A nanobody against a bacterial toxin 28 domain

Let us begin with a leucine near the very end of the target's chain, a greasy side chain on a helical surface where most residues are polar or charged. It belongs to a bacterial toxin 28 domain-containing protein from the Terrabacteria group, of which our sequence may be just one domain. Our binder is a nanobody of 122 residues. Every structure and every effect on binding that follows is computed, and none is measured.

The target: MKNQQLVATKAVDKVDDVTNVNDPYNIAKQGGKHSGFYNEYAKKPDSQIRKGIESINKQISEHQKKIEAPQKFIPDFDNLDPRQQKALPDKWQSGINRQSEQKTISSSAKLIS

The starting nanobody: QVQLVESGGGLVQAGGSLRLSCAASGRTSSIDVMGWFRQAPGKERDIVAAINTLANVTYYADSVKGRFTISRDNAKNTVYLQMNSLKPEDTAVYYCNALATDPVTFKVYDSWGQGTQVTVSS

In silico complex, binder last:
Amino acid sequence: MKNQQLVATKAVDKVDDVTNVNDPYNIAKQGGKHSGFYNEYAKKPDSQIRKGIESINKQISEHQKKIEAPQKFIPDFDNLDPRQQKALPDKWQSGINRQSEQKTISSSAKLIS
Amino acid sequence: QVQLVESGGGLVQAGGSLRLSCAASGRTSSIDVMGWFRQAPGKERDIVAAINTLANVTYYADSVKGRFTISRDNAKNTVYLQMNSLKPEDTAVYYCNALATDPVTFKVYDSWGQGTQVTVSS
Repeated sequence: MKNQQLVATKAVDKVDDVTNVNDPYNIAKQGGKHSGFYNEYAKKPDSQIRKGIESINKQISEHQKKIEAPQKFIPDFDNLDPRQQKALPDKWQSGINRQSEQKTISSSAKLIS
Repeated sequence: QVQLVESGGGLVQAGGSLRLSCAASGRTSSIDVMGWFRQAPGKERDIVAAINTLANVTYYADSVKGRFTISRDNAKNTVYLQMNSLKPEDTAVYYCNALATDPVTFKVYDSWGQGTQVTVSS
């Protein structure tokens, strides 16, 4: 948990130790995070990879809309417990983050294929 | 629609360096990933390097690792290929590619540049 957050947030533009830390494609290809997605999905024919990217983009867009205007999707949002008002957008953002990594994997696989 | 224009190719002696540029215009916010490809005469077009919208490198061909560096200037929508320690085997037409997504239909599409010639003499 702590190490993964440090890798995601601290493996940045500082010239110390920045390498390919945020490289979802190669991490998945080598058996790391998202390796199941890579093996099952990113090796498919070109047309199927394209359709997968299209689906991922649609889902990301849907989550972004919920974050931008939660009241449109949860009519009583303003009356929720303040902890829920924070937790729901955080959950949607977590989904976007996961799907953005899968999109990078699929897009790279499409280019490489 | 995304338009790509490569520049920076030319003739260079073995061991030399060149920097290629790929300027993207049009619907650049739709770009998902960009890459450099090359095609030598009589050969298929092969991928050289790829970089995502977070400026993280996602691919280098084994033949160029340690010699070539792909980078991205997000403010200029421009991707670069720094080519060092060039070899005659690097002689090819270099093409920029972008994979993009239509924000309305979510259809994925490719855009290609016209290519820039790199010739490495021994």

We number straight along each chain, without an antibody scheme. Our leucine is the target's Leu111, and at the start the binder covers it with Val33, Phe37 and Ile47. The binder's CDR2 loop lies against the target's Thr104, Ser108 and Ile112, while CDR3 runs along the helix from Arg50 to Ser61. Each candidate carries one or more swaps in the binder and is compared with the working design, the best we have so far.

1. The D32Y/N52D/F106N variant is one to drop, predicted to bind worse than the start. In the starting design, Asp32 in CDR1 forms a salt bridge with the target's Lys103, Asn52 in CDR2 rests on its Thr104, and Phe106 in CDR3 lies across its Asn57, Lys58 and Ser61. The candidate has no reliable placement, so we cannot read its contacts or single out a swap.

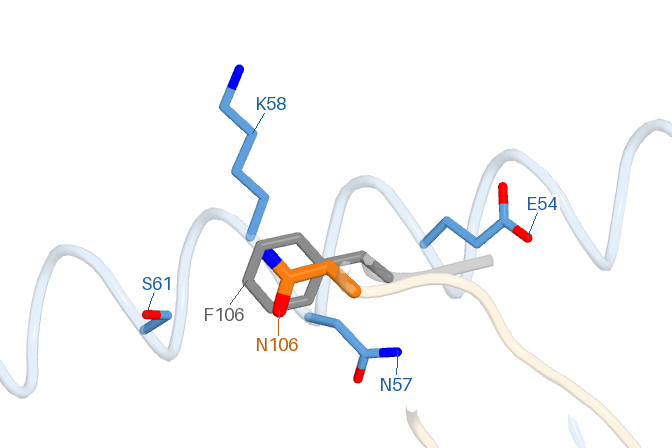
F106N beside the target's Glu54, Asn57, Lys58 and Ser61, with the old side chain gray, the new one orange and target residues blue. Only one of the repeated predictions is pictured each time, with dashes for its possible hydrogen bonds; the text counts only contacts that most of the models share.

2. With V57N, the binder's predicted hold on the target loosens. Val57 in CDR2 only grazes the target's Asn20 and Asp23, and with asparagine there, no dependable arrangement of the complex emerges. Such light contacts do not explain the loss.

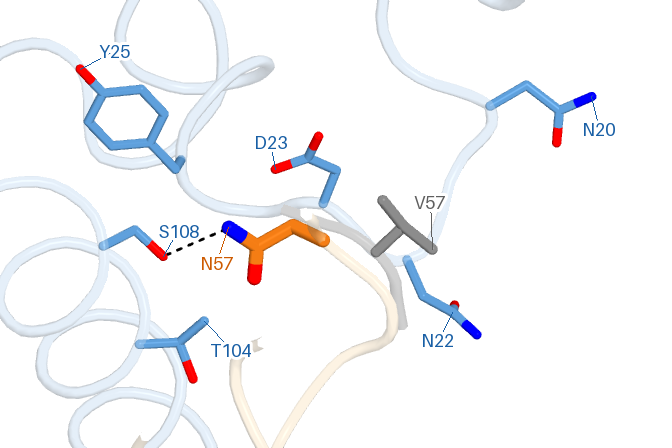
V57N among the target's Asn20, Asp23, Tyr25 and Ser108.

3. Here is the binder carrying K107R, which roughly matches the working design in predicted binding. Lys107 in CDR3 just brushes the target's Glu54, whereas arginine forms a salt bridge with it and the binder shifts. An exposed charge pair may repay little more than the cost of shedding its water. We keep lysine.

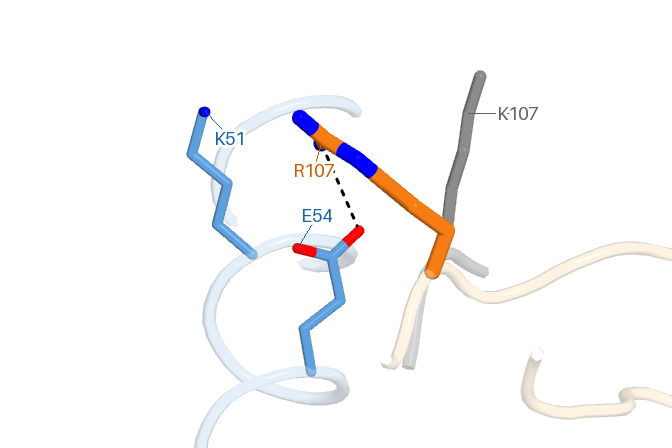
K107R with the target's Lys51 and Glu54.

4. The binder with N52L/N56D/V108Y is predicted to underperform the working design. In CDR2, Asn52 touches the target's Thr104 and Asn56 skims its Asn22. In CDR3, Val108 leans on the target's Ile53 while its backbone hydrogen-bonds to Arg50 and Glu54. Tyrosine might crowd that close approach, but the candidate's position is uncertain and any of the swaps could be responsible.

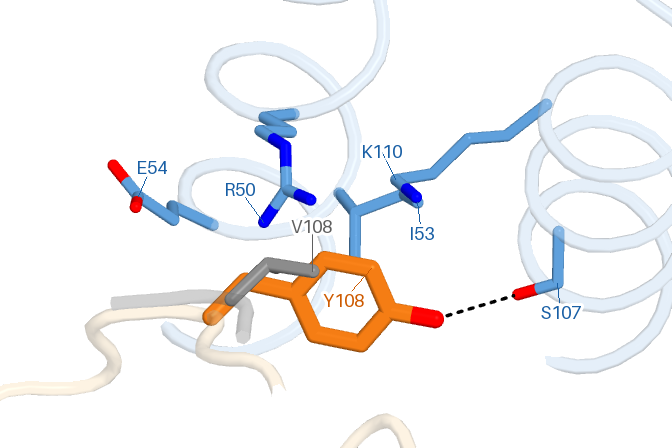
V108Y near the target's Arg50, Ile53, Glu54 and Lys110.

5. The D32K variant goes out, with weaker computed binding. The binder's Asp32 pairs with the target's Lys103, and the swap puts a positive charge where that partner was. No trustworthy docking results, and the likely reason is that attraction has become repulsion.

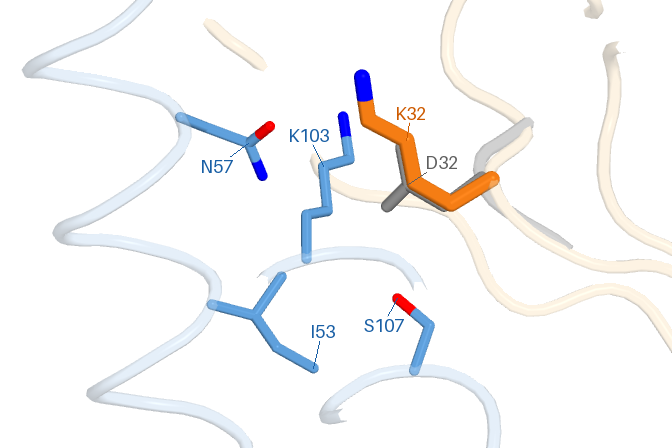
D32K, laid onto the earlier design's pose, with the target's Asn57, Lys103 and Ser107.

6. With V33Y/K107Q/Y109H, the modelled grip slackens. Val33 in CDR1 sits against the target's Ser107 and Leu111, while Lys107 and Tyr109 in CDR3 make glancing contact with its Glu54 and Arg50, respectively. The variant cannot be placed with any assurance. A ring may be too big for valine's spot, though this combination cannot establish that.

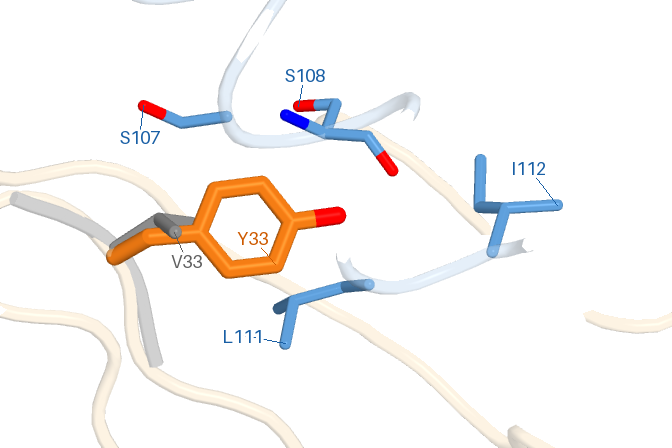
V33Y, laid onto the earlier design's pose, facing the target's Ser107, Ser108, Leu111 and Ile112.

7. Now the binder carries F106Q, and it outperforms the working design in predicted binding. Phenylalanine lay across the target's Asn57, Lys58 and Ser61. Glutamine stays against the first two and adds a backbone hydrogen bond to that Asn57. The whole binder shifts, and over in CDR2 its Asn52 now hydrogen-bonds to the target's Ser107, Ser108 and the backbone of Thr104. In exchange, the binder's Ile47 leaves Leu111, and its Thr101 stops resting against the target's Asn57. A flexible, polar side chain plausibly suits this polar helix and lets the binder settle differently. We carry F106Q forward.

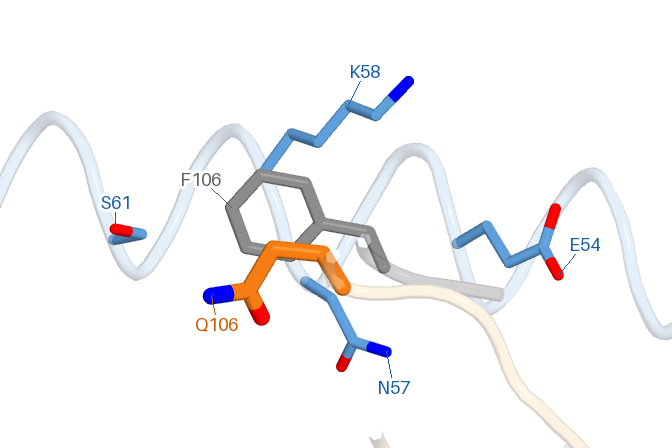
F106Q against the target's Glu54, Asn57, Lys58 and Ser61.

8. The binder with S29D falls short of the working design in predicted binding. Neither serine nor aspartate at this CDR1 position keeps in touch with the target. The binder does move, its Thr101 settling back against the target's Asn57 and its Val57 leaving the target's Asn20, but that trade offers no clear explanation. Serine stays.

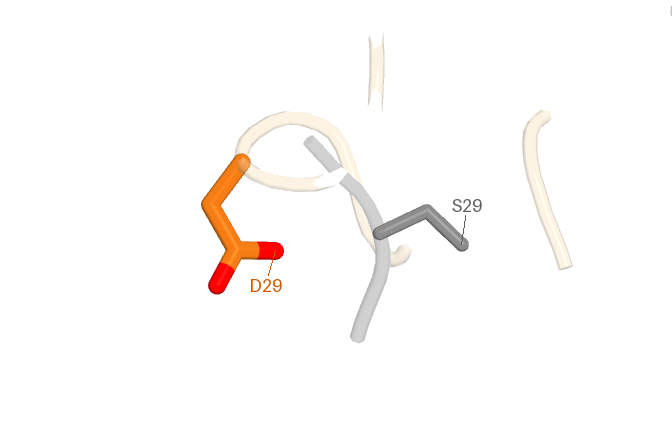
S29D, with the old binder laid onto the new pose and no target residue near enough to draw.

9. The Y59V variant is a keeper, predicted to bind better. Both tyrosine and valine at this CDR2 position touch the target's Ile112, so look at the neighbours. The binder's Ile47 and Ala50 now meet Leu111, and its Val57 trades the target's Asn20 for Tyr25, although its Leu99 loses the target's Ser107. The smaller side chain seems to let the binder close around the hydrophobic end of the helix. Y59V joins the working design.

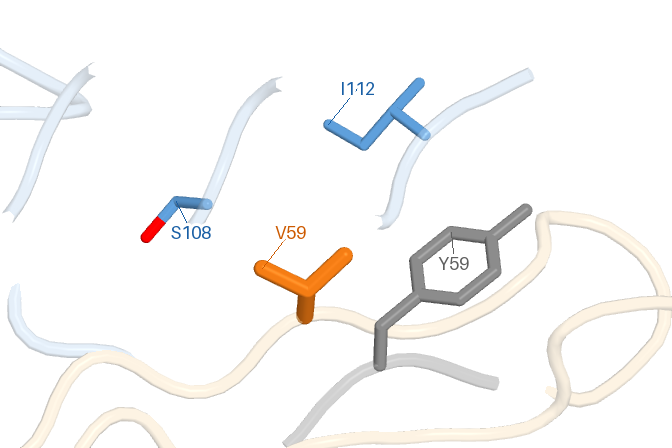
Y59V next to the target's Ser108 and Ile112.

10. With S29D/V57N/K107R, the predicted hold tightens. The binder's Asp29 remains clear of the target, and its Arg107 lies against Glu54 as lysine did. At binder position 57, asparagine keeps valine's contact with the target's Asp23, gives up Tyr25 and gains a hydrogen bond to Ser108. Notice that, alone and in earlier designs, two of these swaps fared worse and the other was neutral. The new bond may matter now that CDR2 sits differently, but we cannot divide the credit. All three go forward.

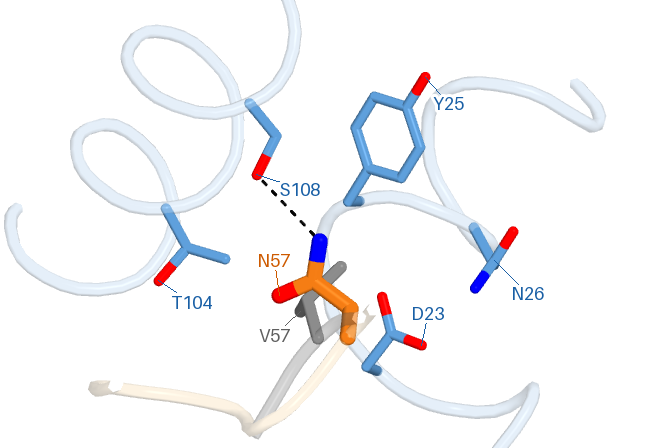
V57N with the target's Asp23, Tyr25, Thr104 and Ser108.

11. Next is the binder carrying N57T, which trails the working design in computed binding. Threonine hydrogen-bonds to the target's Asp23 and touches Tyr25, but asparagine's bond to Ser108 is gone. This suggests that, with the binder seated as it now is, the link to the helix is worth more than the link to the loop. We retain asparagine.

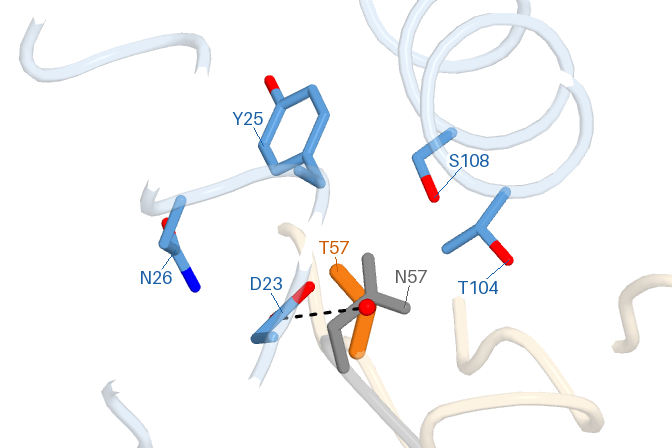
N57T near the target's Asp23, Tyr25 and Ser108.

12. The binder with A55S is predicted to underperform the working design by a wide margin. Ala55 in CDR2 lightly touches the target's Asp23, Pro24 and Thr104, and the serine variant finds no convincing fit. Perhaps there is no room or partner for a hydroxyl here, but those faint contacts do not account for so large a fall.

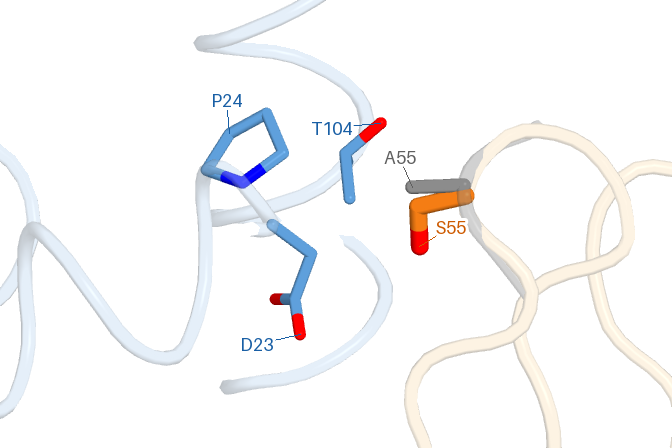
A55S, laid onto the earlier design's pose, with the target's Asp23, Pro24 and Thr104.

13. The A100S variant brings no real gain or loss in predicted binding. Neither side chain at this CDR3 position makes lasting contact with the target, which is probably why the same small chemical change matters so little here. Alanine stays.

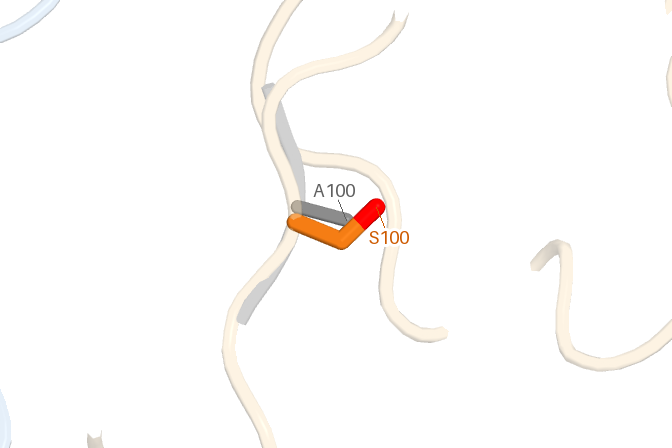
A100S, with no target residue close enough to draw.

14. With Q106G, the computed hold weakens. Glycine preserves the backbone hydrogen bond to the target's Asn57, but loses the contacts that glutamine now makes along Asn57, Lys58 and Ser61, and it may also make CDR3 floppier. So glutamine's advantage seems to go beyond removing phenylalanine's bulk, and we keep it.

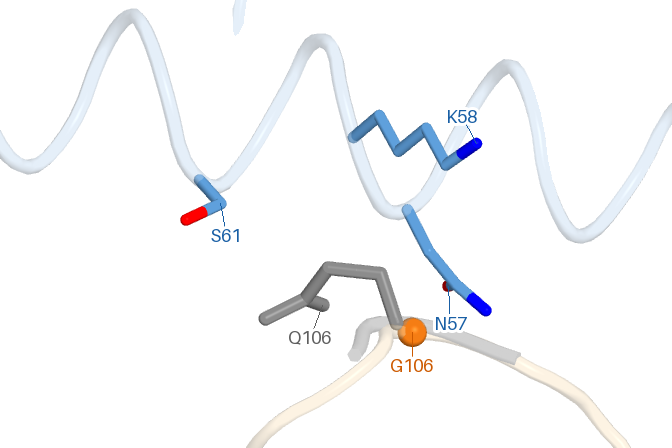
Q106G opposite the target's Asn57, Lys58 and Ser61.

15. Here the binder carries L54I, and its predicted binding drops below the working design's. Leu54 in CDR2 rests on the target's Thr104, and isoleucine does not maintain that contact. The binder's Asn52 also loses its hydrogen bonds to Ser108 and the Thr104 backbone. Moving the branch closer to the main chain apparently unsettles the neighbouring bonds too. Leucine stays.

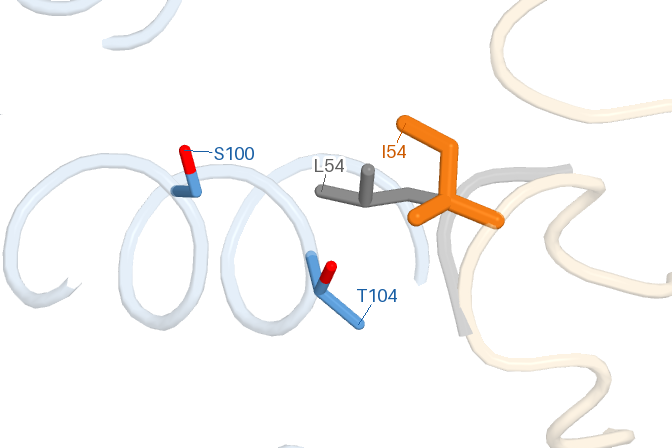
L54I with the target's Ser100 and Thr104.

16. The binder with D32T is expected to bind less well than the working design. Aspartate's salt bridge to the target's Lys103 disappears, threonine finds no steady partner, and the binder adopts a different position. Together with D32K, this suggests that the negative charge helps anchor the binder, since removing it hurts even without reversing it.

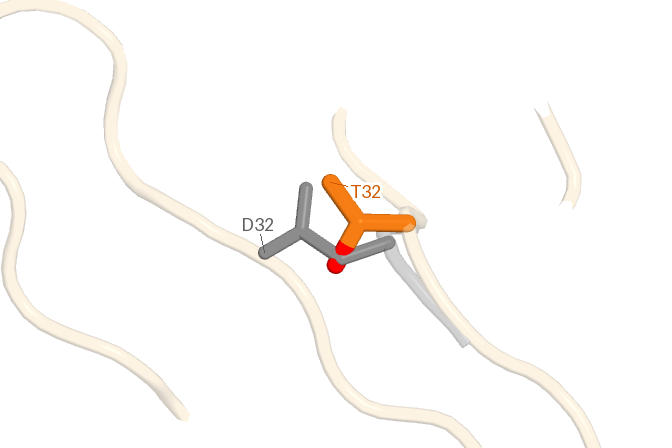
D32T, with the old binder laid onto the new pose and no target residue within drawing range.

17. The M34I variant earns its place, with better predicted binding. Neither methionine nor isoleucine at this CDR1 position steadily touches the target, yet the binder's Val59 now reaches Leu111. This residue usually points into a nanobody's core, so the swap may adjust the binding face from behind. We keep it.

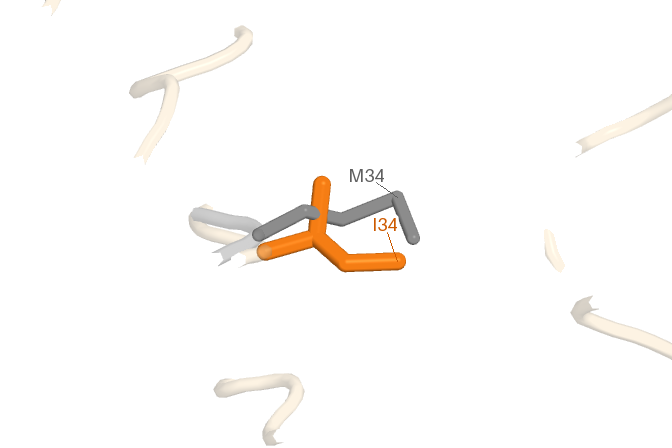
M34I, with no target residue near enough to be shown.

That gives us the best design overall, carrying S29D/M34I/V57N/Y59V/F106Q/K107R. It is predicted to bind far better than the start, and its modelled interface is a confident one.

The final nanobody: QVQLVESGGGLVQAGGSLRLSCAASGRTDSIDVIGWFRQAPGKERDIVAAINTLANNTVYADSVKGRFTISRDNAKNTVYLQMNSLKPEDTAVYYCNALATDPVTQRVYDSWGQGTQVTVSS

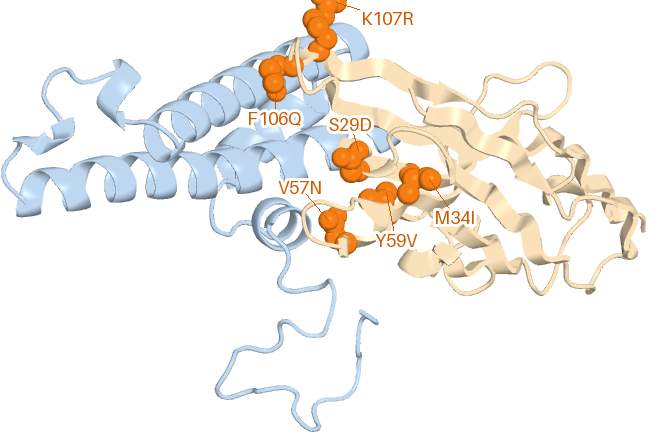
The whole final complex, target pale blue and binder pale orange, with side chains that differ from the start as orange spheres.

So what does this target want? At its Leu111 and Ile112, the predictions favor a close hydrophobic cover, supplied by the binder's Val33, Phe37, Ile47, Ala50 and Val59, with valine preferred to tyrosine at 59. At its Thr104, Ser107 and Ser108, they favor hydrogen-bonding amides: the binder's Asn52 and, in the later designs, its Asn57, with Leu54 and a small, nonpolar Ala55 alongside. At its Lys103, they favor the negative charge of the binder's Asp32.

Along the other helix, the preferred side chain at binder position 106 is glutamine, long and polar, lying over the target's Asn57, Lys58 and Ser61. The binder's Thr101 hydrogen-bonds to the target's Asn57 and Lys103, and its Val108 covers Ile53 while bonding through its backbone to Glu54. The binder's Asp110 and Arg107 pair with the target's Arg50 and Glu54, respectively, although arginine alone brought no clear gain.

The predictions advise against lysine or threonine at binder position 32, isoleucine at 54, threonine at 57, glycine at 106 and, above all, serine at 55. They also suggest judging a swap by what its neighbours gain or lose, and in the design that will actually carry it.